# Shaping an antibody Fv against an S4 domain protein

The starting design is an antibody Fv set against an RNA-binding S4 domain-containing protein from Alphaproteobacteria. All structures and binding effects described here are computed, and none has been measured.

Target sequence: MRIDRYLHCIRLIKSRTQAQALIEEGRTRIDGKRVEKVSEPVRVGSTIALPLRGEVRVLRVLALPTRRGPAPEARACYEELPESRPVDGTERPQ

Starting design: VH: EVQLVQSGAEVKKPGSSVKVSCKASGGSFNRYGFSWVRQAPGQGLEWMGGINLRYGTTNYAQKFQGRVTITADESTSTAYMELSSLRSEDTAVYYCARTISSSRYTPSYVDSWGQGTLVTVSS VL: NFMLTQPHSVSESPGKTVTISCTRSSGSVGVFPVYWYQQRPGSAPTTVIYRNNERASGVPDRFSGSIDSSSNSASLTISGLKTEDEADYYCQSTDYDRDTLVFGGGTKLTVL

This is the structural model for those sequences.
């Protein structure tokens, strides 16, 4: 499944155009490798790292949705890994 | 690996409150969620609620809403559960459970369990 | 909301294979992952299966998990059954509408 469609279908990004723009920024990784194409395939068990709204989101792919469904279905498609953190990393938890 | 060590057994009277502690060691405290799961004698596991420290959110099972308070102290890596207005049916073992989240809001599963704390409510 | 239904008890002889079922009342097991926990008598639970079929670290190969979409159920299978496998087993899934963990009622495995 294309990464741009995946990010949209799991409700992480509101539109496919916004997902493509995010990926084209060149800061998205799949399994530690930089994503160069918006069409890069995502598989079950892949780890996706992307900067989003002031944090790095690190997600494990659990399922590949066939549609952008209701929020419960989208949330069941991935899990948030502990490696998620603020983008600049200057703030430490107290 | 993470270790969750809970406070000792307690005997309480009906109408009182109990506060159980859960100290985490051997892992990053702020990146996880911590749930409380109870087990009455001879019964199954019942989720009471949890706190997600990464996002600063709390959720409670509807059954316990208004009676349970879940907090954490990051400086001591300790989670707490307080249950008020105790009744005899609150007699149970109370487990602290470290959770992995799906998204920012929803716990998915438990990756580590505390040893349990027996709370006995007797008249 | 949904329920996870398990048999109350199962028993089998050492060396044999046992399967513990976990039926989800609504929402597909193909969409919503199932997890398994083992609780030996007098002990805290431990996580044995992640995400339907992934064994936790240190769990023997004779433990396996699966799902069946036609019956909307998950299964824990224990082959080469040993007396130390005698425990209560709980399945668990998440209620994404209420943001809660949901446990099955538990299954007591007796090894005779």
């Amino acid at each position: 499944m294309r990464i741009d469609r995946y990010l949209h279908c799991i409700r992480l990004i509101k539109s496919r155009t916004q997902a493509q723009a995010l990926i084209e920024e060149g800061r998205t990784r799949i399994d530690g490798k930089r994503v160069e194409k918006v069409s890069e395939p995502v598989r079950v068990g892949s780890t996706i790292a992307l900067p989003l709204r002031g944090e790095v989101r690190v997600l494990r792919v659990l399922a590949l949705p066939t549609r952008r469904g209701p929020a419960p279905e989208a949330r069941a498609c991935y899990e948030e890994l502990p490696e998620s953190r603020p983008v600049d990393g200057t703030e430490r938890p107290q | 690996e993470v270790q969750l060590v809970q406070s000792g057994a307690e005997v309480k009277k009906p109408g009182s409150s109990v506060k159980v502690s859960c100290k985490a060691s051997g892992g990053s405290f702020n990146r996880y969620g911590f749930s409380w799961v109870r087990q009455a004698p001879g019964q199954g596991l019942e989720w009471m609620g949890g706190i997600n420290l990464r996002y600063g959110t709390t959720n409670y099972a509807q059954k316990f809403q208004g009676r349970v308070t879940i907090t954490a102290d990051e400086s001591t890596s300790t989670a707490y559960m307080e249950l008020s207005s105790l009744r005899s049916e609150d007699t149970a073992v109370y487990y602290c459970a470290r959770t992995i989240s799906s998204s920012r809001y929803t716990p998915s599963y438990v990756d580590s369990w505390g040893q349990g704390t027996l709370v006995t409510v007797s008249s | 909301n949904f329920m996870l239904t398990q048999p109350h008890s199962v028993s089998e002889s050492p060396g044999k294979t046992v399967t513990i079922s976990c039926t989800r009342s609504s929402g597909s097991v193909g969409v919503f992952p199932v997890y398994w926990y083992q609780q030996r008598p007098g002990s805290a639970p431990t996580t044995v299966i992640y995400r339907n079929n992934e064994r936790a670290s240190g769990v023997p190969d004779r433990f396996s998990g699966s799902i069946d979409s036609s019956s909307n159920s998950a299964s824990l299978t224990i082959s080469g059954l040993k007396t130390e496998d005698e425990a209560d087993y709980y399945c668990q899934s998440t209620d994404y509408d209420r943001d809660t963990l949901v446990f099955g009622g538990g299954t007591k495995l007796t090894v005779l």

Numbering runs sequentially along each chain, with no antibody scheme. Antibody residues are marked heavy or light, and the rest are the target's.

The light chain covers a target helix, where light Tyr96 rests on Pro72, Arg75 and Ala76, and light Asp99 pairs with Arg75. On the target's strands, light Arg51 forms a salt bridge with Glu79, and light Glu54 another with Arg60. Heavy Ser101 hydrogen-bonds to Glu80, backbone to backbone, while heavy Arg31 and heavy Tyr32 lean on Pro82.

## Trial 1

In CDR-H3, heavy isoleucine 100 goes to proline and heavy serine 101 to isoleucine. The old isoleucine grazes Glu80 and Pro82, and the serine holds the backbone bond to Glu80.

The pair ranks worse than the start and is dropped. No reliable pose emerges. A branched side chain might disturb the backbone pairing, but the two substitutions cannot be separated.

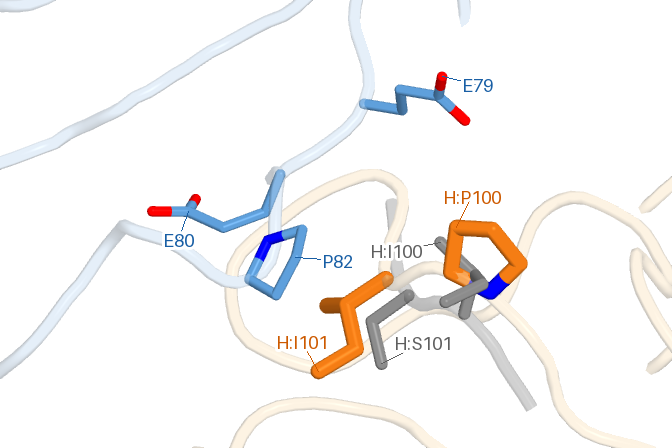
Heavy serine 101 to isoleucine and isoleucine 100 to proline, with old side chains gray, new ones orange, and target Glu79, Glu80 and Pro82 blue. Only one of the repeated predictions is pictured each time, with dashes for its possible hydrogen bonds; the text counts only contacts that most of the models share.

## Trial 2

Heavy isoleucine 100 to proline now comes with heavy tyrosine 109 to arginine and light proline 33 to asparagine. The tyrosine only brushes Glu79, as light Pro33 does Leu62 and Ala76.

This ranks better and becomes the current lead. Heavy Arg109 forms a salt bridge with Glu79, which also gains packing from heavy Pro100 and a hydrogen bond from heavy Ser108. Light Asn33 bonds to the Leu62 backbone. These gains plausibly outweigh the lost salt bridges of light Arg51 and light Glu54 and the lost bond from heavy Thr106 to Arg75.

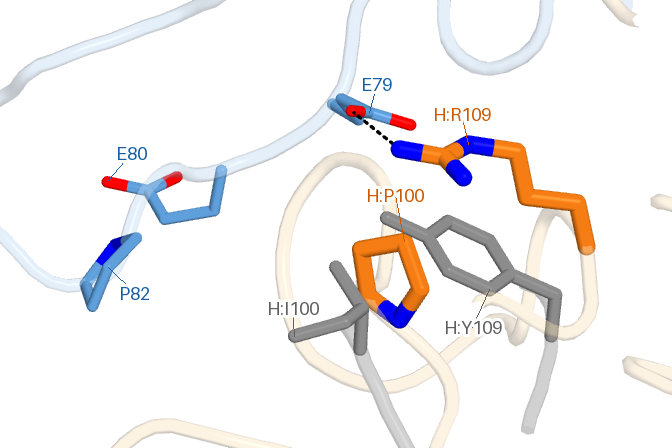
Heavy isoleucine 100 to proline and tyrosine 109 to arginine, beside target Glu79, Glu80 and Pro82.

## Trial 3

The substitutions are heavy asparagine 30 to phenylalanine, arginine 31 to lysine and serine 101 to glycine, plus light tyrosine 96 to serine. The asparagine has no steady partner, the arginine lies against Pro82 and Glu91, and the other two hold their starting contacts.

The set is computed to be strongly unfavorable, with no dependable placement. Stripping the aromatic ring from the target helix is a likely contributor, and glycine may loosen CDR-H3.

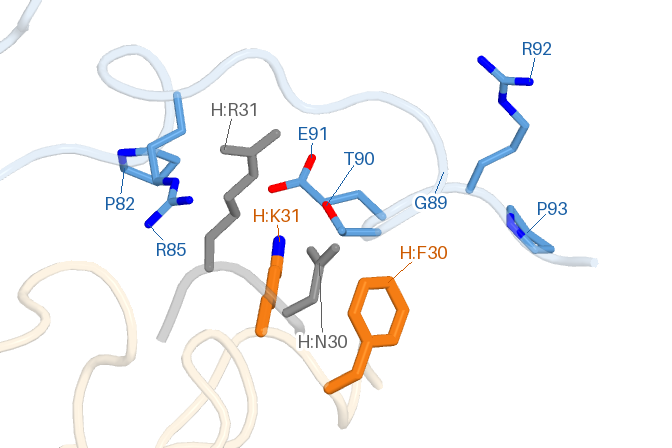
Heavy arginine 31 to lysine and asparagine 30 to phenylalanine, near target Pro82, Arg85 and Glu91.

## Trial 4

Heavy serine 28 goes to methionine, heavy tyrosine 55 to histidine, heavy serine 102 to leucine and light aspartate 99 to threonine. In the current lead, all make only glancing contacts, spread over Arg75, Tyr78, Glu80 and Pro82.

The variant ranks far worse. Its position on the target is uncertain, and such faint original contacts do not explain the drop.

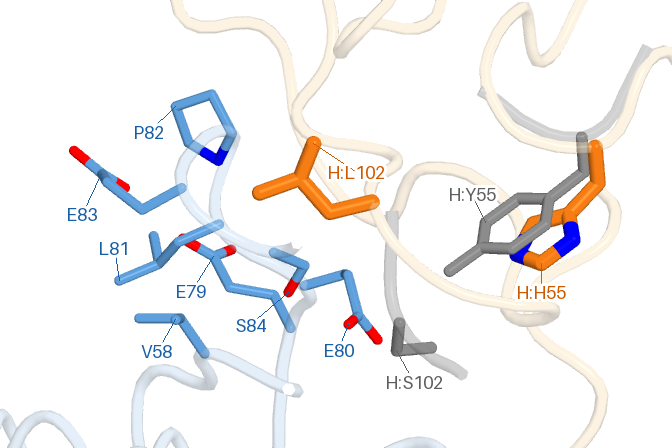
Heavy serine 102 to leucine and tyrosine 55 to histidine, laid onto the earlier pose near target Glu80, Leu81 and Pro82.

## Trial 5

Light valine 29 goes to threonine and light threonine 94 to isoleucine. Neither old residue touches the target consistently.

The pair is expected to enhance affinity and is carried forward. Both positions remain without steady contact, but the pose shifts. Heavy Thr106 regains Arg75, light Val31 meets Ala63, and light Asn33 moves its hydrogen bond from the backbone of Leu62 to that of Ala76, while some packing on Tyr78 and Ala76 goes. The effect is presumably indirect, through loop shape.

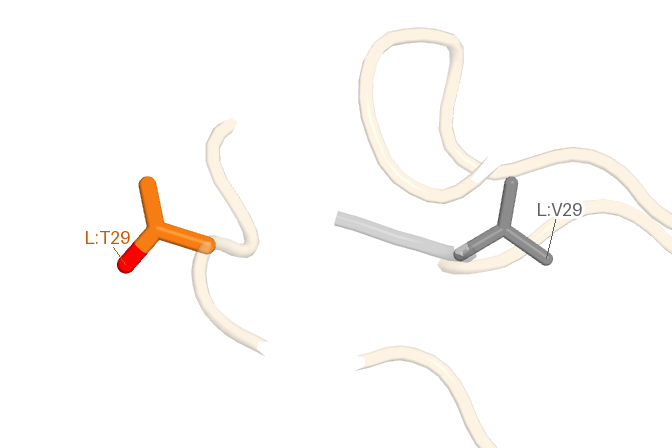
Light valine 29 to threonine, with the old binder laid onto the new pose and no target residue near enough to draw.

## Trial 6

This trial takes heavy serine 101 to alanine and light asparagine 33 to histidine. The serine now just skims Glu80 and Leu81, and the asparagine bonds to the Ala76 backbone.

The result ranks worse. Light His33 keeps that bond and adds packing against Leu62, but light Arg51 loses a hydrogen bond to the Leu62 backbone. The ring may crowd its neighbor, though the alanine could also contribute.

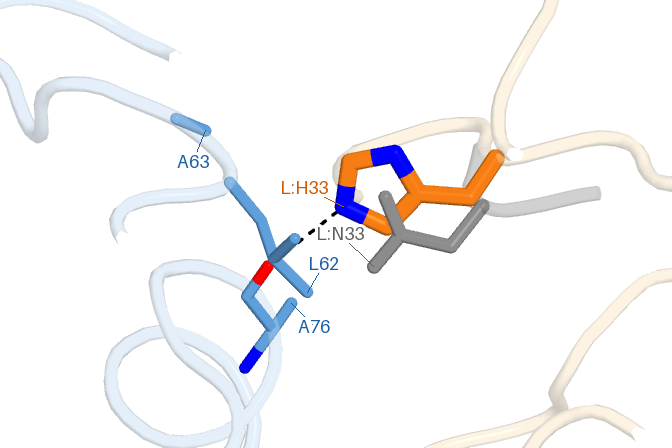
Light asparagine 33 to histidine, with target Leu62, Ala63 and Ala76.

## Trial 7

Heavy threonine 106 goes to aspartate and light glutamate 54 to lysine. The threonine hydrogen-bonds to Arg75, and the glutamate is again paired with Arg60 in the current lead.

Together they are expected to reduce affinity sharply, and no convincing complex forms in the model. Putting a positive charge opposite Arg60 is the obvious suspect.

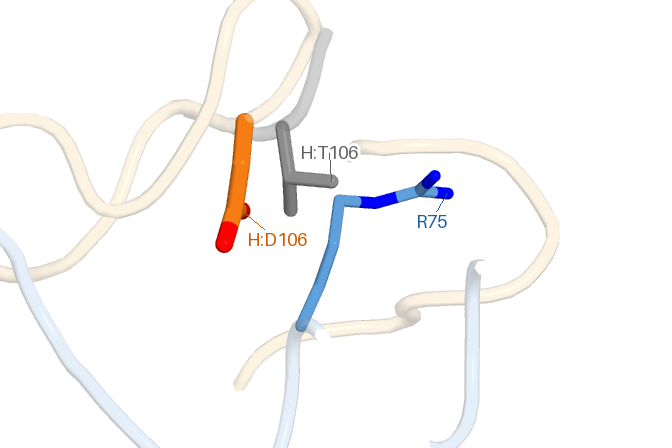
Heavy threonine 106 to aspartate, beside target Arg75.

## Trial 8

The heavy chain takes tyrosine 32 to proline, tyrosine 55 to phenylalanine and serine 103 to tyrosine, and the light chain aspartate 99 to tryptophan. Heavy Tyr32 rests on Pro82, heavy Tyr55 hydrogen-bonds to Arg57 and Glu80, and the serine and aspartate both engage Arg75.

This is computed to be unfavorable. In a shifted pose, heavy Pro32 and heavy Phe55 lose steady contact, heavy Tyr103 hardly reaches the target, and light Trp99 lies against Arg75 without the salt bridge. The new packing probably fails to repay the lost polar bonds.

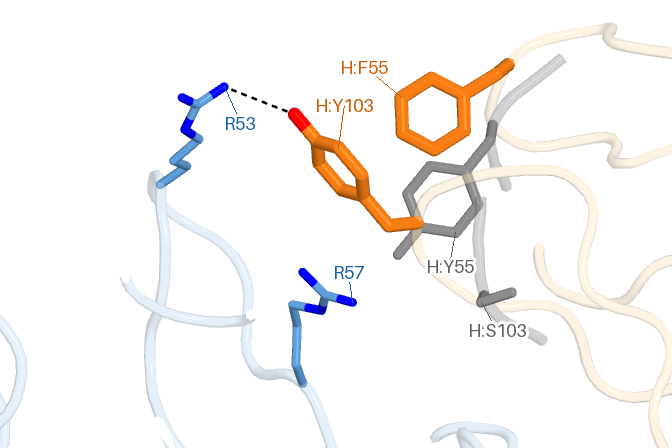
Heavy serine 103 to tyrosine and tyrosine 55 to phenylalanine near target Arg53 and Arg57, with the old binder laid onto the new pose.

## Trial 9

Heavy serine 28 to threonine accompanies light asparagine 52 to leucine, aspartate 97 to serine and leucine 101 to tryptophan. The aspartate grazes Pro72, and the others have no stable contact.

The combination ranks better and takes over as the current lead. Light Leu52 settles against Val44, Arg60 and Leu62. As the pose shifts, heavy Ser102 meets Glu80 and Leu81 and heavy Tyr105 meets Arg75, while CDR-H2 gives up its bonds to Glu80. Leucine suits that largely aliphatic patch and may explain the gain, although it is never tested alone.

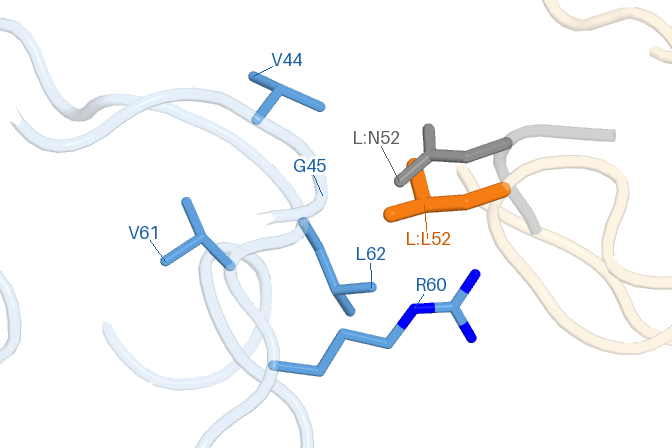
Light asparagine 52 to leucine, with target Val44, Arg60 and Leu62.

## Trial 10

Heavy threonine 106 goes to asparagine and light arginine 51 to lysine. The threonine now lacks a steady partner, whereas the arginine makes a backbone hydrogen bond with Arg60, lies on Leu62 and pairs with Glu79.

The change is expected to reduce affinity. The pose moves, light Lys51 keeps only Leu62, and heavy Asn106 adds mere glancing contacts. Positive charge alone apparently cannot replace arginine's reach and broad guanidinium group.

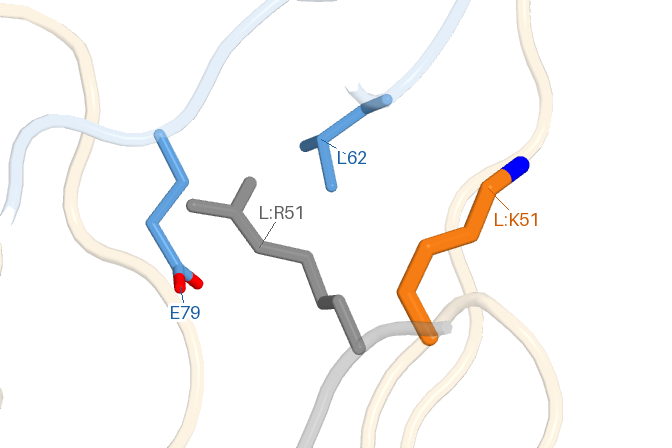
Light arginine 51 to lysine, beside target Leu62 and Glu79.

## Trial 11

All substitutions here are in the heavy chain: arginine 31 to glutamate, tyrosine 105 to aspartate and arginine 109 back to tyrosine. The arginines form salt bridges with Glu83 and Glu79 respectively, and heavy Tyr105 lies against Arg75.

The design ranks far worse. Its altered pose has reasonable contacts, with heavy Glu31 bonding to Ser84, heavy Asp105 pairing with Arg75 and heavy Tyr109 bonding to Glu79. Even so, removing positive charge opposite this acidic stretch probably costs more.

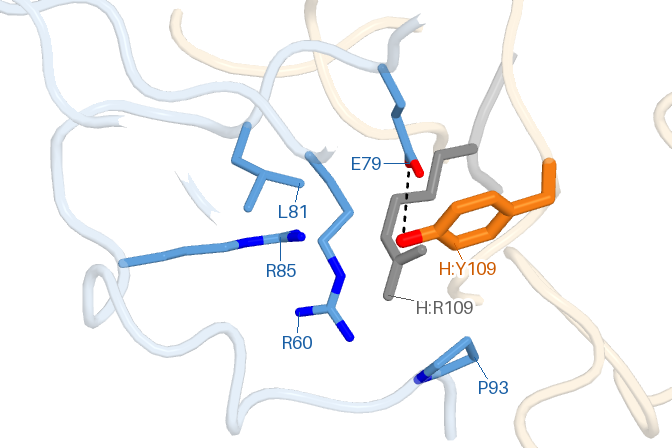
Heavy arginine 109 to tyrosine, with target Arg60, Glu79 and Pro93.

## Trial 12

Heavy serine 102 goes to histidine, heavy threonine 106 to glutamate and light glutamate 54 to glutamine. The serine fits against Glu80 and bonds to the Leu81 backbone, the threonine has no steady contact, and light Glu54 pairs with Arg60.

These are computed to be highly unfavorable, leaving no trustworthy pose. Histidine may be too large for the serine's niche, and glutamine removes the charge facing Arg60.

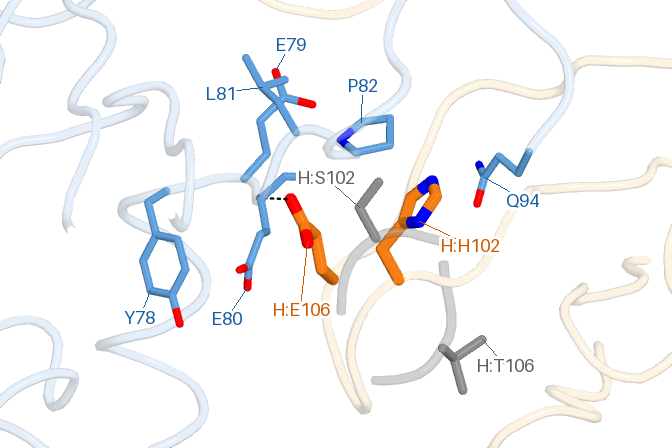
Heavy serine 102 to histidine and threonine 106 to glutamate, along target Tyr78 to Pro82.

## Trial 13

Heavy phenylalanine 34 to isoleucine joins three light reversions: asparagine 33 to proline, leucine 52 to asparagine and isoleucine 94 to threonine. Only the leucine has substantial contact, with Val44, Arg60 and Leu62.

This ranks far worse and cannot be placed with confidence. Uncovering the aliphatic patch would fit, but so would changes in the antibody's own packing.

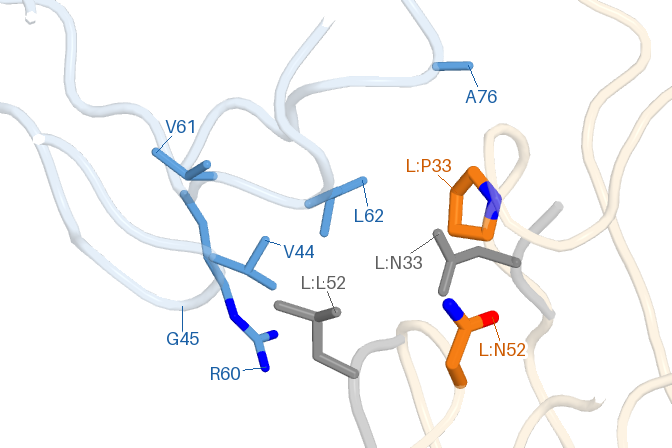
Light leucine 52 to asparagine and asparagine 33 to proline, laid onto the earlier pose near target Val44, Arg60, Leu62 and Ala76.

## Trial 14

Heavy serine 103 to arginine is paired with light glutamate 54 to glutamine. The serine sits against Glu80, and the glutamate bridges to Arg60.

The pair is computed to be unfavorable. The pose shifts, heavy Arg103 lands near the similarly charged Arg53, and light Gln54 holds Arg60 through a hydrogen bond and packing. Both repulsion and the missing salt bridge could contribute.

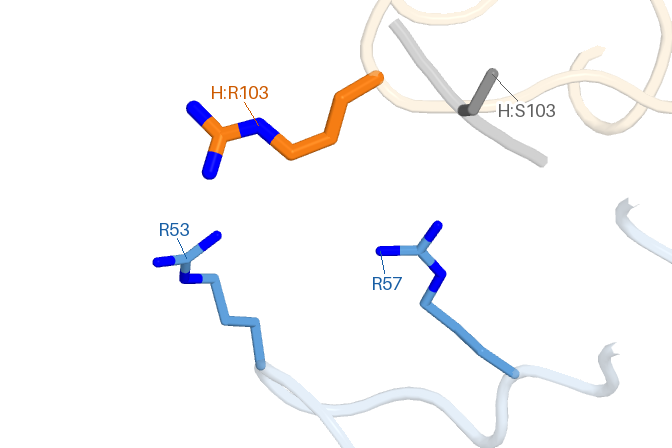
Heavy serine 103 to arginine near target Arg53 and Arg57, with the old binder laid onto the new pose.

## Trial 15

Heavy arginine 31 goes to methionine, heavy tyrosine 55 to glutamate, light glutamate 54 to aspartate and light tyrosine 96 to valine. Heavy Tyr55 has no steady contact, while the others hold Glu83, Arg60 and the helix respectively.

The set is expected to reduce affinity greatly, and the pose is unresolved. Valine probably cannot span Pro72, Arg75 and Ala76 as tyrosine does, and aspartate may fall short of Arg60.

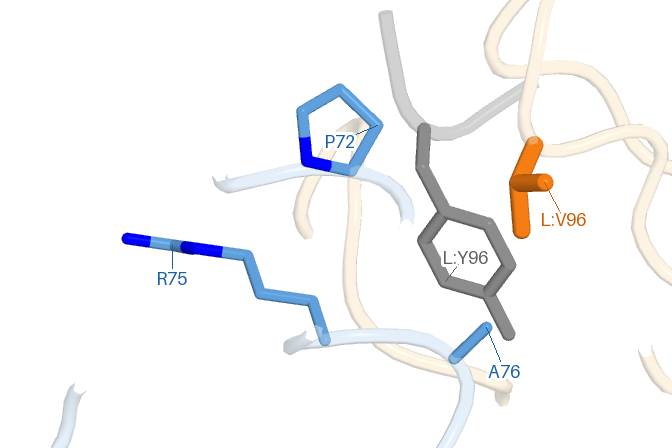
Light tyrosine 96 to valine, with target Pro72, Arg75 and Ala76.

## Trial 16

The substitutions are heavy arginine 54 to asparagine, heavy serine 103 to lysine and light leucine 52 to tyrosine. The arginine brushes target Glu55, the serine touches Glu80, and the leucine covers Val44, Arg60 and Leu62.

The variant ranks worse. In a shifted pose, light Tyr52 reaches Val44 and Gly45 but leaves Arg60 and Leu62, and heavy Lys103 approaches Arg53. A poorer fit and charge repulsion are both plausible.

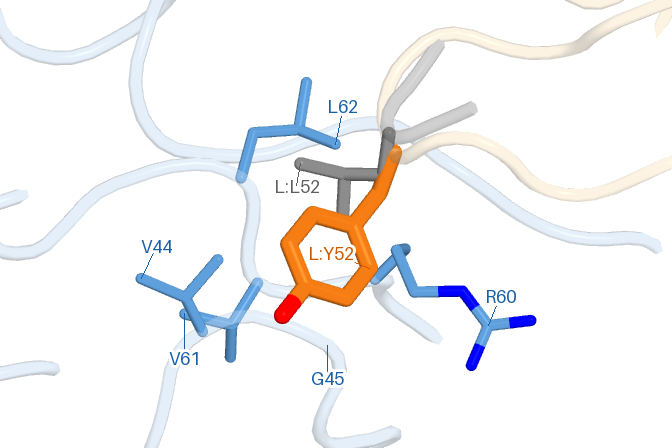
Light leucine 52 to tyrosine, with target Val44, Gly45, Arg60 and Leu62.

## The final design and what the target wants

The best design comes from trial 9 and ranks far better than the start. It carries heavy Thr28, Pro100 and Arg109, and light Thr29, Asn33, Leu52, Ile94, Ser97 and Trp101.

Final design: VH: EVQLVQSGAEVKKPGSSVKVSCKASGGTFNRYGFSWVRQAPGQGLEWMGGINLRYGTTNYAQKFQGRVTITADESTSTAYMELSSLRSEDTAVYYCARTPSSSRYTPSRVDSWGQGTLVTVSS VL: NFMLTQPHSVSESPGKTVTISCTRSSGSTGVFNVYWYQQRPGSAPTTVIYRLNERASGVPDRFSGSIDSSSNSASLTISGLKTEDEADYYCQSIDYSRDTWVFGGGTKLTVL

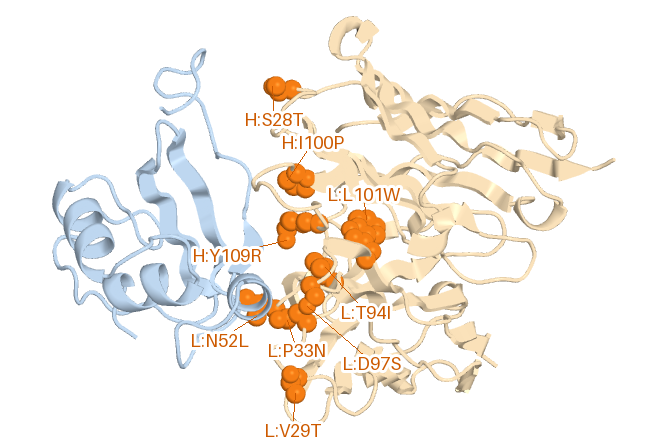
The final complex, with the target pale blue, the binder pale orange and side chains that differ from the start as orange spheres.

The modelled interface is only moderately confident, and every trial changes several residues, so preferences at single positions are inferences.

The predictions favor surrounding Glu79 with arginines at heavy 109 and light 51, supported by a hydrogen bond from light Tyr35. They also favor complementary charges nearby: light Glu54 for Arg60, light Asp99 for Arg75 and heavy Arg31 for Glu83. For packing, they prefer an aromatic ring at light 96 across the helix, leucine at light 52 against Val44 and Leu62, and small serines at heavy 102 and 103 along Glu80 and Leu81.

They argue against bulky or positive residues at heavy 103, acids at heavy 106, lysine at light 51, shrinking light Tyr96, and reversing, neutralizing or shortening light Glu54. Loop positions without steady contact, such as light 29 and 94, also merit attention, since they appear to influence how the whole antibody sits.